The starting design is an antibody Fv set against the immunity protein Imm1 from Amycolatopsis mediterranei.

Target: MVALDIWYRQAGPDNTHPEGATTTVDTVDELNNFIDEVLDETEGYAVPPMIQVAVSGDYNAPVLDVGLGPEYGFIQCLSADGGWSLGDAKCTGHVTYDYMAHAREIPANAEIPLEQVRVAMEQFLTTGTKPKAISWQQPADA

Starting design: VH: DVQLQESGPGLVKPSQSLSLTCSVTGYSITNGGGWNWIRQFPGNKLEWMGYIELFGYTNYNPSLKNRVSITRDTSKNQFFLKLNSVTAEDTARYYCTRTFMGKYYWGQGTLVTVSA VL: DIVMTQSQKFMSTSVGDRVSITCKASQNILNFLAWYQQKPGQSPKLLIYSASSRYTGVPDRFTGSGSGTDFTLTINNMKSEDLADYFCQQSSSSPWTFGAGTKLELK

Co-folded model of the target and the binder:
């Protein structure tokens, strides 16, 4: 089990994560509490947030971009052999997530149920490696 | 706190390359987010030029037609702008900037004049 | 590219006034809109991000509103230190683009 450093939008008076600092989690309970806090803070937003997650102290481990919507999210593994999570392969087009007040468009077929995002993130916390609990798109861009 | 400072030649001749350095203190450029170059022309028009991200991925304004490159030296905590084949229309104040965790950081800017 | 239009290049105002500066995007940008303030000889300073969220330390007399294509920065109870250039900027689609600016001047 590793520790995860999480980068999240931290502007505004109601943000529970201090401006200018990463949040570090090293237990499954801390990880899930953090995800729940993000979902609570962003309830009702037109554009769901995304976060960036790294293995603390391990610069050779993959970095994940993670979308946290109320029903769906996504994972992108930022490595040479990385890629997008795979949801419904028949979906076309793009969906938008909010990264630090900047729009990020992701393939619509990369969205997976939020519960699968949680399971993948627990696996990332446990192993420090690209999660195998979800399906990944092939290395070709959409 | 994070501080950004631009440096480089204030005068560049046409057809040459403009090279600028952004020196970052108070934060490692290897920690998340994107590091940008923005310029402001005479008459106050602002133009985003591009950025470089954590793992060296870059994104450039296509209006610059591949004349632009942004690179970094993580050991010096610096990132760089190179703009090739400059003309008088590239005369501007050049800023390095960062958006990170809801904070917006801007350098003071450095004036670059392109003239013979 | 998304064109950001600030139709008012100059606005004359007085201390204590309510001032509204408009910005129109050439396509839907949801709430991915920022407002910057710039005084002579200074770098731009962020006022509003995500259309209506005030940046840290920005007085509550500055209010951002709108979504989609039509956005407004409102200054209630205008003060002399608010005399500046104001720019909108979209962050919905690369390249990120700015409006041409609106300059506030005293009457």
């Amino acid at each position: 089990m590793v520790a995860l450093d999480i980068w999240y939008r931290q502007a505004g008076p109601d943000n529970t994560h201090p401006e200018g600092a990463t949040t570090t989690v090293d237990t499954v309970d801390e990880l899930n509490n953090f995800i729940d806090e993000v979902l609570d803070e962003t309830e009702g937003y037109a554009v769901p947030p995304m976060i960036q997650v790294a293995v603390s102290g391990d610069y050779n481990a993959p970095v994940l971009d993670v979308g946290l919507g109320p029903e769906y999210g996504f994972i992108q593994c930022l490595s040479a052999d990385g890629g997008w999570s795979l949801g419904d392969a028949k979906c076309t087009g793009h969906v938008t997530y909010d990264y630090m007040a900047h729009a990020r468009e992701i393939p619509a077929n990369a969205e997976i149920p939020l519960e699968q995002v949680r399971v993948a993130m627990e696996q990332f916390l446990t192993t420090g490696t690209k999660p195998k609990a979800i399906s990944w798109q092939q290395p070709a861009d959409a | 706190d994070v501080q950004l400072q631009e440096s480089g030649p204030g005068l560049v001749k046409p057809s040459q390359s403009l090279s600028l350095t952004c020196s970052v203190t108070g934060y490692s450029i290897t920690n998340g987010g994107g590091w940008n170059w923005i310029r402001q022309f005479p008459g106050n028009k602002l133009e985003w030029m591009g950025y470089i991200e954590l793992f060296g991925y870059t994104n450039y304004n296509p209006s610059l037609k591949n004349r632009v490159s942004i690179t970094r030296d993580t050991s010096k905590n610096q990132f760089f702008l190179k703009l090739n084949s400059v003309t008088a229309e590239d005369t501007a104040r050049y800023y390095c900037t960062r958006t990170f965790m809801g904070k917006y950081y801007w350098g003071q800017g450095t004036l670059v004049t392109v003239s013979a | 590219d998304i064109v950001m239009t600030q139709s008012q290049k100059f606005m004359s105002t007085s201390v204590g006034d309510r001032v509204s500066i408009t910005c129109k995007a050439s396509q839907n940008i949801l709430n991915f809109l920022a407002w910057y303030q710039q005084k002579p000889g200074q770098s731009p300073k962020l006022l509003i991000y995500s259309a209506s969220s005030r940046y840290t330390g920005v007085p509550d007399r500055f209010t951002g509103s709108g979504s989609g294509t039509d956005f407004t920065l409102t200054i209630n109870n205008m003060k002399s230190e608010d005399l500046a250039d104001y720019f909108c900027q979209q962050s919905s689609s690369s390249p990120w683009t700015f409006g041409a600016g609106t300059k506030l001047e005293l009457k």

Numbering is sequential along each chain. Binder residues are marked VH or VL, and unmarked residues belong to the target. Every structure and outcome here is a computational prediction, unconfirmed by experiment.

The Fv sits mainly against the target stretch from D98 to R104. VL F32, VL S91, VL W96 and VH Y104 gather around H102, while VH E53 forms a salt bridge with R104. Elsewhere, VH M101 rests on W7, and VL Y49 on A11 and A101. This is our first working design.

## Mutant 1

Q: VL S50 grazes R9 and A101. What does VL S50T do by adding a methyl group?

A: It is predicted to be deleterious. No reliable pose emerges, so we can only suspect that a branched side chain fits poorly here.

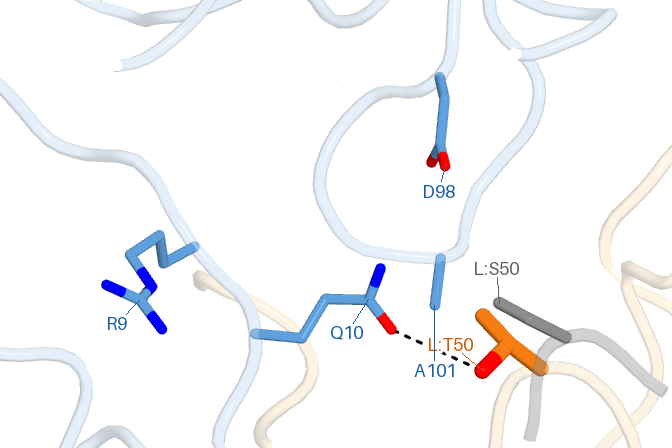
VL S50T, with the old side chain gray, the new one orange, and target R9, Q10, D98 and A101 blue. In every panel, a dashed line is a polar contact in that particular model; some don't hold up in repeat predictions, and the text doesn't count them.

## Mutant 2

Q: What if VL S50W enlarges that same serine while VH E53H replaces the glutamate paired with R104?

A: The pair is predicted to be deleterious, and the Fv's placement becomes uncertain. Either the added bulk or the lost charge could be responsible.

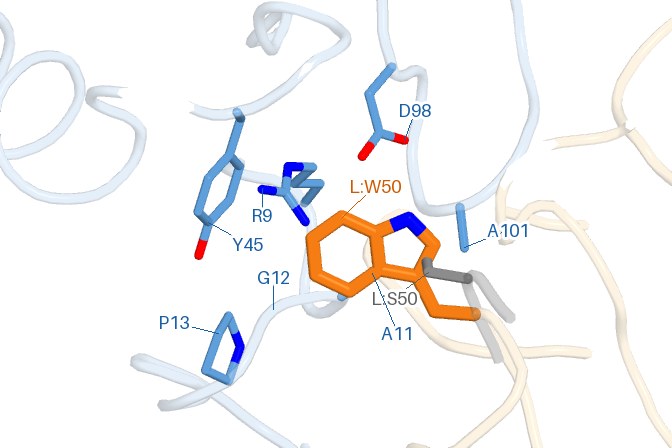
VL S50W with target R9, A11, D98 and A101.

## Mutant 3

Q: VH E53R reverses the charge facing R104, and VH K103Q replaces a lysine that brushes E19. What would you expect?

A: The prediction is deleterious, with no dependable pose. Repulsion between the arginines is plausible, but the two mutations cannot be separated.

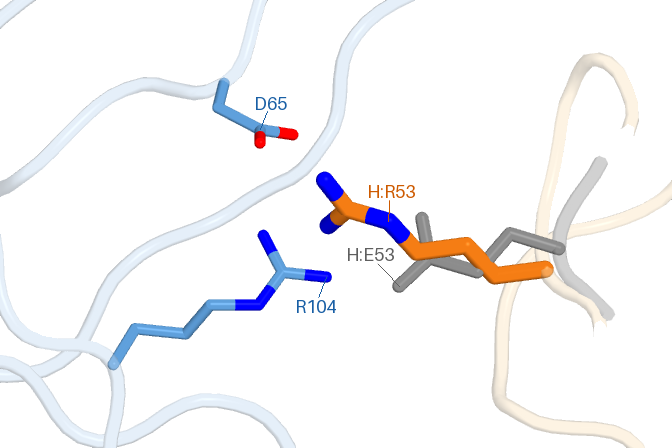
VH E53R laid onto the earlier pose, near target D65 and R104.

## Mutant 4

Q: VH M101 lies against W7. How does the shorter, more polar side chain of VH M101T fare?

A: It is predicted to be strongly beneficial and joins the working design. Threonine keeps W7 and adds M100. The pose shifts, bringing VH Y27 onto E19 and VH F100 onto Y99 and H102, so the shorter residue probably lets the surrounding loops settle against the target.

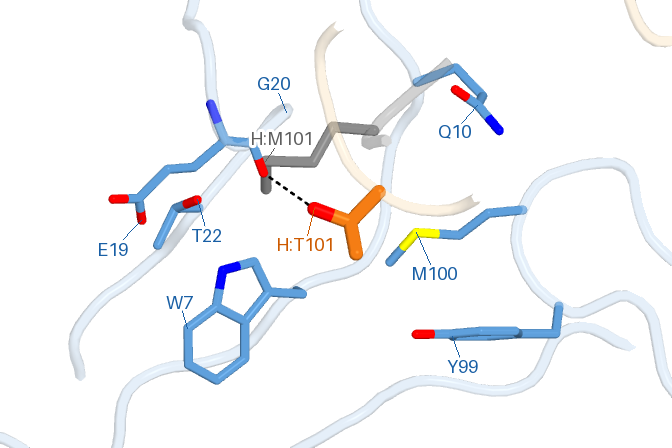
VH M101T with target W7, Q10, E19, Y99 and M100.

## Mutant 5

Q: VL W96 presses against H102. What follows from VL W96P?

A: A strongly deleterious effect is predicted, and no pose can be trusted. Proline removes a broad aromatic surface and constrains the backbone, either of which could unsettle the fit around H102.

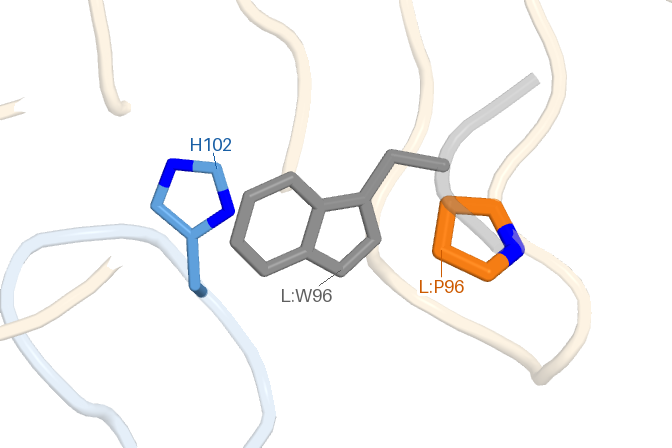
VL W96P beside target H102.

## Mutant 6

Q: VL F32 touches V47, D98 and A101 through A103, while VL Y49 now touches Q10 and A101. What happens with VL F32L and VL Y49T?

A: Together they are predicted to be strongly deleterious. The model finds no convincing placement, perhaps because smaller side chains cannot cover the surface that the two rings do.

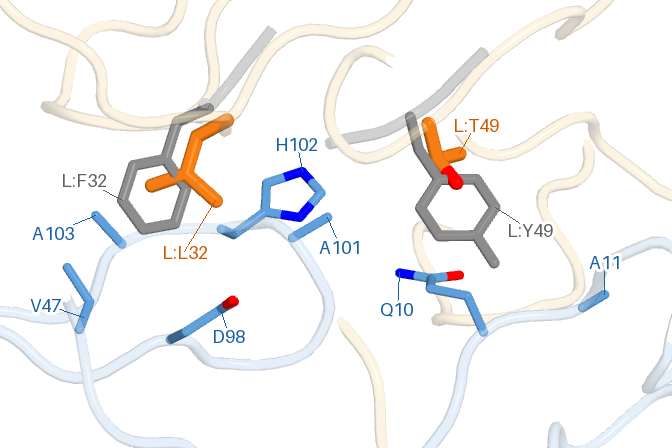
VL F32L and VL Y49T laid onto the earlier pose, with target Q10, V47, D98, A101 and H102.

## Mutant 7

Q: VL S91 hydrogen-bonds to the A101 backbone, rests on H102 and shares a backbone hydrogen bond with A103. What does VL S91L change?

A: It is predicted to be neutral, so serine stays. Leucine loses the A101 bond but retains the other contacts, suggesting that the hydroxyl is dispensable here or that extra packing compensates.

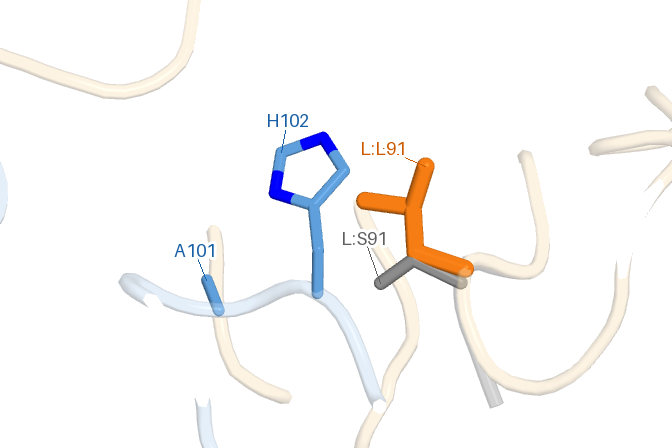
VL S91L beside target A101 and H102.

## Mutant 8

Q: VH E53 pairs with R104, and VH Y104 now lies against Q10 and hydrogen-bonds to it. How about VH E53T with VH Y104L?

A: This mutant is predicted to be strongly deleterious, leaving the pose unresolved. Threonine lacks the charge and leucine the ring and hydroxyl, so either loss may matter.

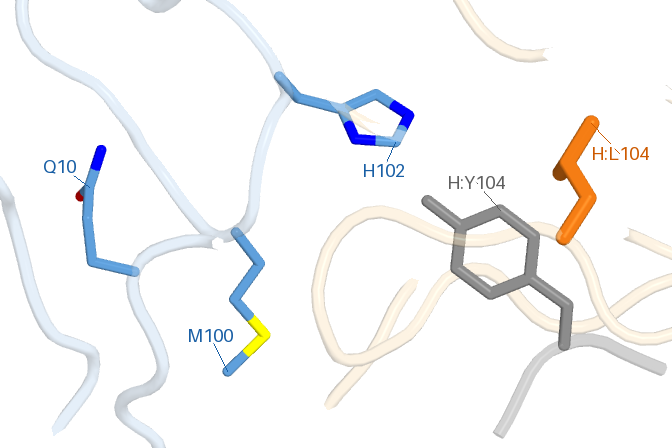
VH Y104L with target Q10, M100 and H102.

## Mutant 9

Q: VL F32Y adds a hydroxyl to the ring beside V47 and D98, and VL Y55H replaces a tyrosine resting on A11. Which way does this go?

A: The predicted effect is strongly deleterious. VL Y32 gains a hydrogen bond to D98 but leaves V47, and VL H55 finds no lasting contact. Packing of VH Y104 on Q10 and VL Y49 on A101 also disappears. The new bond apparently cannot repay these losses.

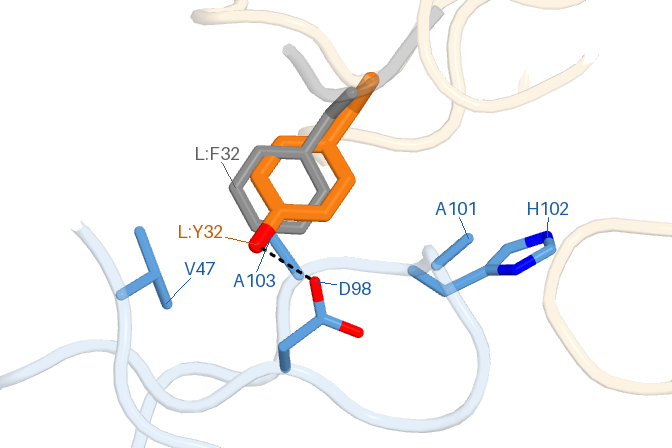
VL F32Y with target V47, D98, A101, H102 and A103.

## Mutant 10

Q: VH Y105 skims P18, and VL R54 skims G12 and P13. What comes of VH Y105Q with VL R54T?

A: The pair is predicted to be neutral and is not kept. Neither new residue holds a contact, which suggests both positions are peripheral. VH Y104 gains hydrogen bonds to H102 and the M100 backbone, without net benefit.

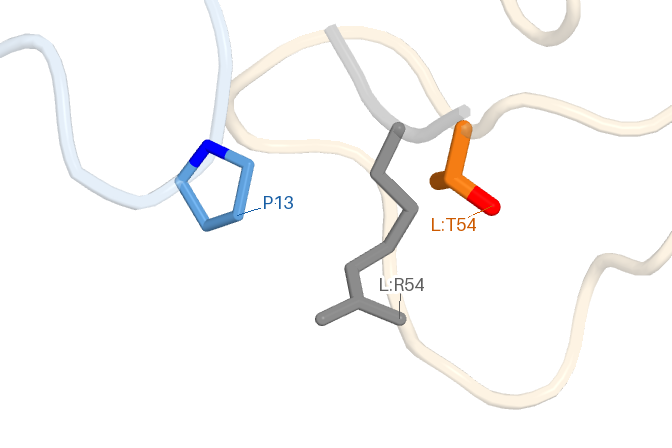
VL R54T near target P13.

## Mutant 11

Q: VH F55 lies on V63 and L78. VH F100 lies on Y99 and H102, its backbone bonded to Q10. What do VH F55W and VH F100H bring?

A: They are predicted to be beneficial, and both enter the working design. Tryptophan covers target A54, Y59 and V63, while histidine keeps the old contacts and adds M100. New hydrogen bonds join VH E53 to Y99 and VH T101 to the R9 backbone, though VH Y104 stops packing against Q10. Broader coverage may explain the gain, but neither mutation is tested alone.

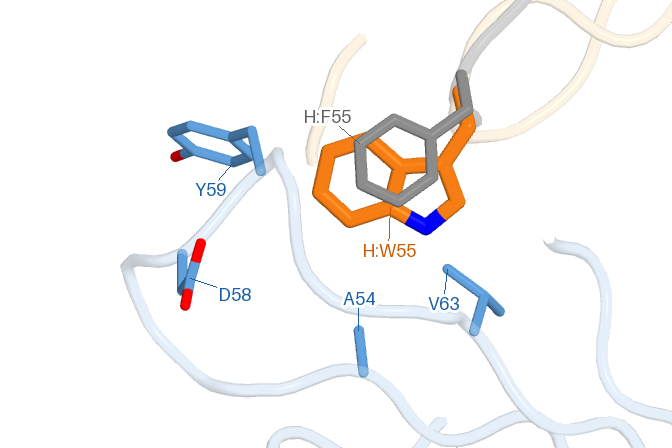
VH F55W, with the old binder laid onto the new pose, near target A54, Y59 and V63.

## Mutant 12

Q: VH G32 hardly reaches W7, whereas VH L54 rests on W7 and Q52. What if VH G32V grows one while VH L54A shrinks the other?

A: The combination is predicted to be beneficial and is carried forward. Valine takes over W7 and Q52, and both new residues touch V63. VH S28 and VH N31 reach Y59, and VH N31 bonds to E19, although VH W55 leaves Y59 and V63 and VH E53 loses its Y99 bond. Redistributing bulk seems to draw the first VH loop into the interface.

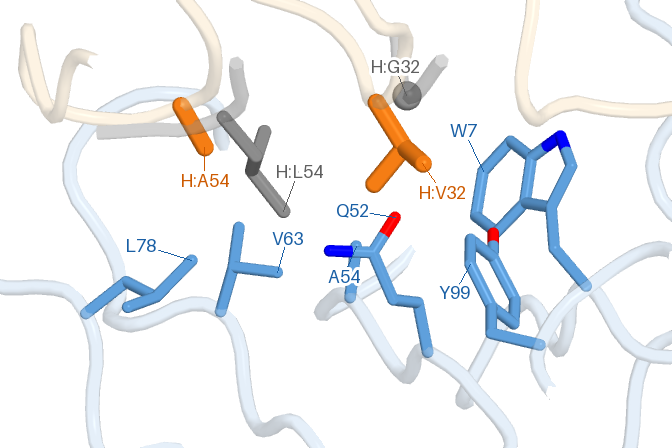
VH G32V and VH L54A, with the old binder laid onto the new pose, near target W7, Q52 and V63.

## Mutant 13

Q: VH N31 touches W7 and Y59 and bonds to E19, while VH Y51 grazes R104. How do VH N31T and VH Y51D fare?

A: They are predicted to be strongly deleterious. Threonine keeps only W7, and aspartate has no stable partner. The pose shifts, pulling VH S28 and VH T30 off Y59. Asparagine may anchor this loop, though the new charge could also contribute.

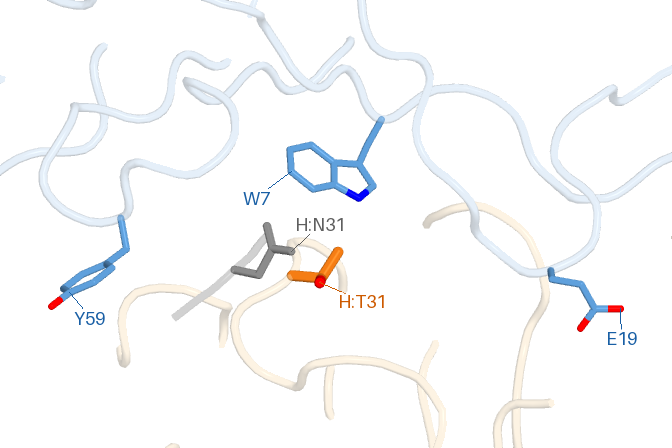
VH N31T with target W7, E19 and Y59.

## Mutant 14

Q: VH N31S shortens the same asparagine, and VH T101A trims a residue now only brushing W7, Q52, Y99 and M100. What is your guess?

A: The prediction is strongly deleterious. Serine barely reaches E19 and Y59. Alanine touches M100 and makes a backbone bond with A11, while VH H100 trades H102 for W7. Losing the asparagine's contacts is again a plausible cause, though not an isolated one.

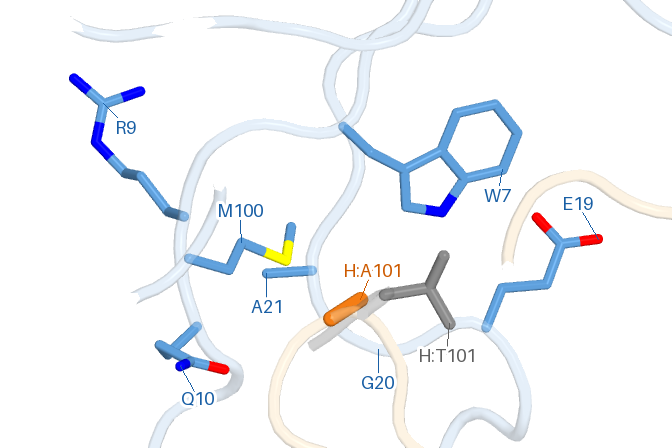
VH T101A with target W7, Q10, E19 and M100.

## Mutant 15

Q: VH A54 touches V63, and VL S91 still meets A101 through A103. What happens when VH A54Y accompanies VL S91L?

A: A strongly deleterious result is predicted. Tyrosine keeps V63 and leucine again loses the A101 bond, while VH S28, VH N31 and VH V32 each lose a contact. Since VL S91L is neutral in an earlier background, suspicion falls on tyrosine crowding the neighboring loop.

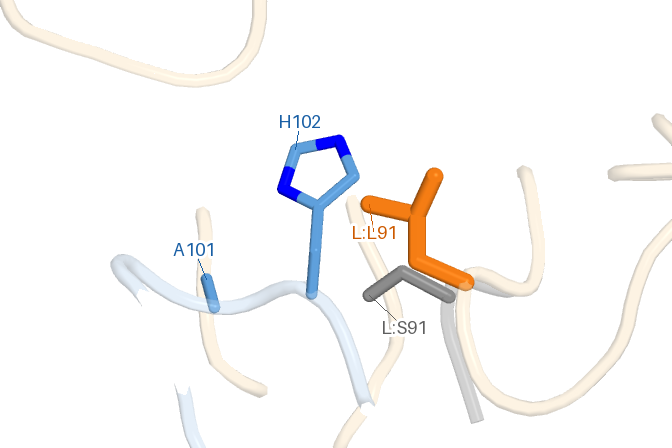
VL S91L with target A101 and H102.

## Mutant 16

Q: VL Y55 now has no persistent contact. What does VL Y55I do alongside VL S91N, which replaces the serine bonded to A101?

A: This pair is predicted to be strongly deleterious. Isoleucine grazes A11 and G12, asparagine bonds to H102 instead of A101, and VL T56 gains bonds to the G12 and N15 backbones. VH N31 loses its E19 bond, but the contacts do not clearly explain so large a decline.

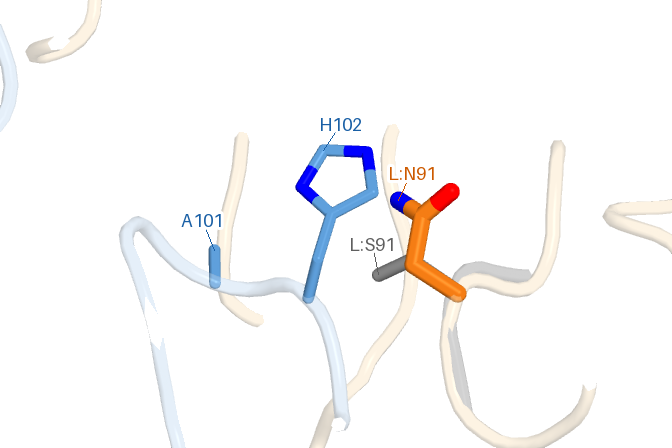
VL S91N beside target A101 and H102.

## Mutant 17

Q: VH H100 rests on H102, and VH T101 lightly touches W7, Q52, Y99 and M100. What if VH H100F and VH T101M restore the starting residues?

A: The reversion is predicted to be strongly deleterious. Phenylalanine moves to Q52 and V63, and methionine spreads over D5, I6, W7 and Q52. In the shifted pose, VH S28 and VH T30 leave Y59 and VH N31 loses its E19 bond. As mutant 4 suggests, methionine may be too long for the favored arrangement.

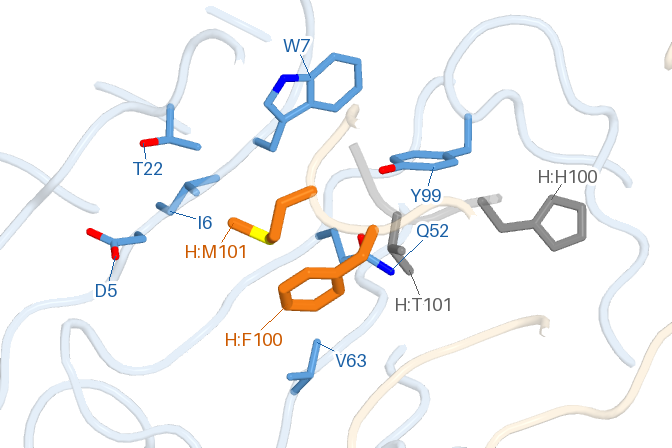
VH H100F and VH T101M, with the old binder laid onto the new pose, near target D5, W7, Q52 and V63.

## What the predictions favor

The best design is mutant 12, carrying VH G32V, VH L54A, VH F55W, VH F100H and VH M101T. Its interface is confidently modelled and predicted to be far better than the starting one.

Final design: VH: DVQLQESGPGLVKPSQSLSLTCSVTGYSITNVGGWNWIRQFPGNKLEWMGYIEAWGYTNYNPSLKNRVSITRDTSKNQFFLKLNSVTAEDTARYYCTRTHTGKYYWGQGTLVTVSA VL: DIVMTQSQKFMSTSVGDRVSITCKASQNILNFLAWYQQKPGQSPKLLIYSASSRYTGVPDRFTGSGSGTDFTLTINNMKSEDLADYFCQQSSSSPWTFGAGTKLELK

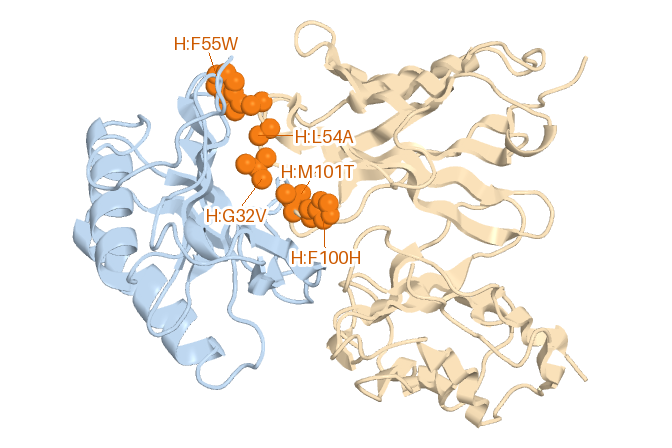
The final complex, with the target pale blue, the binder pale orange and the side chains that differ from the start as orange spheres.

Around target A101 through A103, the predictions favor keeping the aromatic VL F32, VL Y49 and VL W96, with VH H100 against H102. Serine suits VL 91, although leucine alone is tolerated.

Across W7, Q52 and V63, they favor compact side chains: threonine at VH 101, valine at VH 32 and alanine at VH 54. VH N31 links W7, Y59 and E19, and its E19 bond is missing from every later mutant. The large VH W55 ends up against N60, A61 and L78 through A80, with VH Y57 also on L78. Glutamate remains the safest choice at VH 53, though it finishes bonded to Q52 and near the like-charged D65, without its original salt bridge.

The predictions discourage methionine at VH 101, proline at VL 96, larger residues at VL 50 and probably tyrosine at VH 54. Most other preferences rest on paired mutations and are less certain. New hydrogen bonds appear to offer little when established contacts are lost along the way.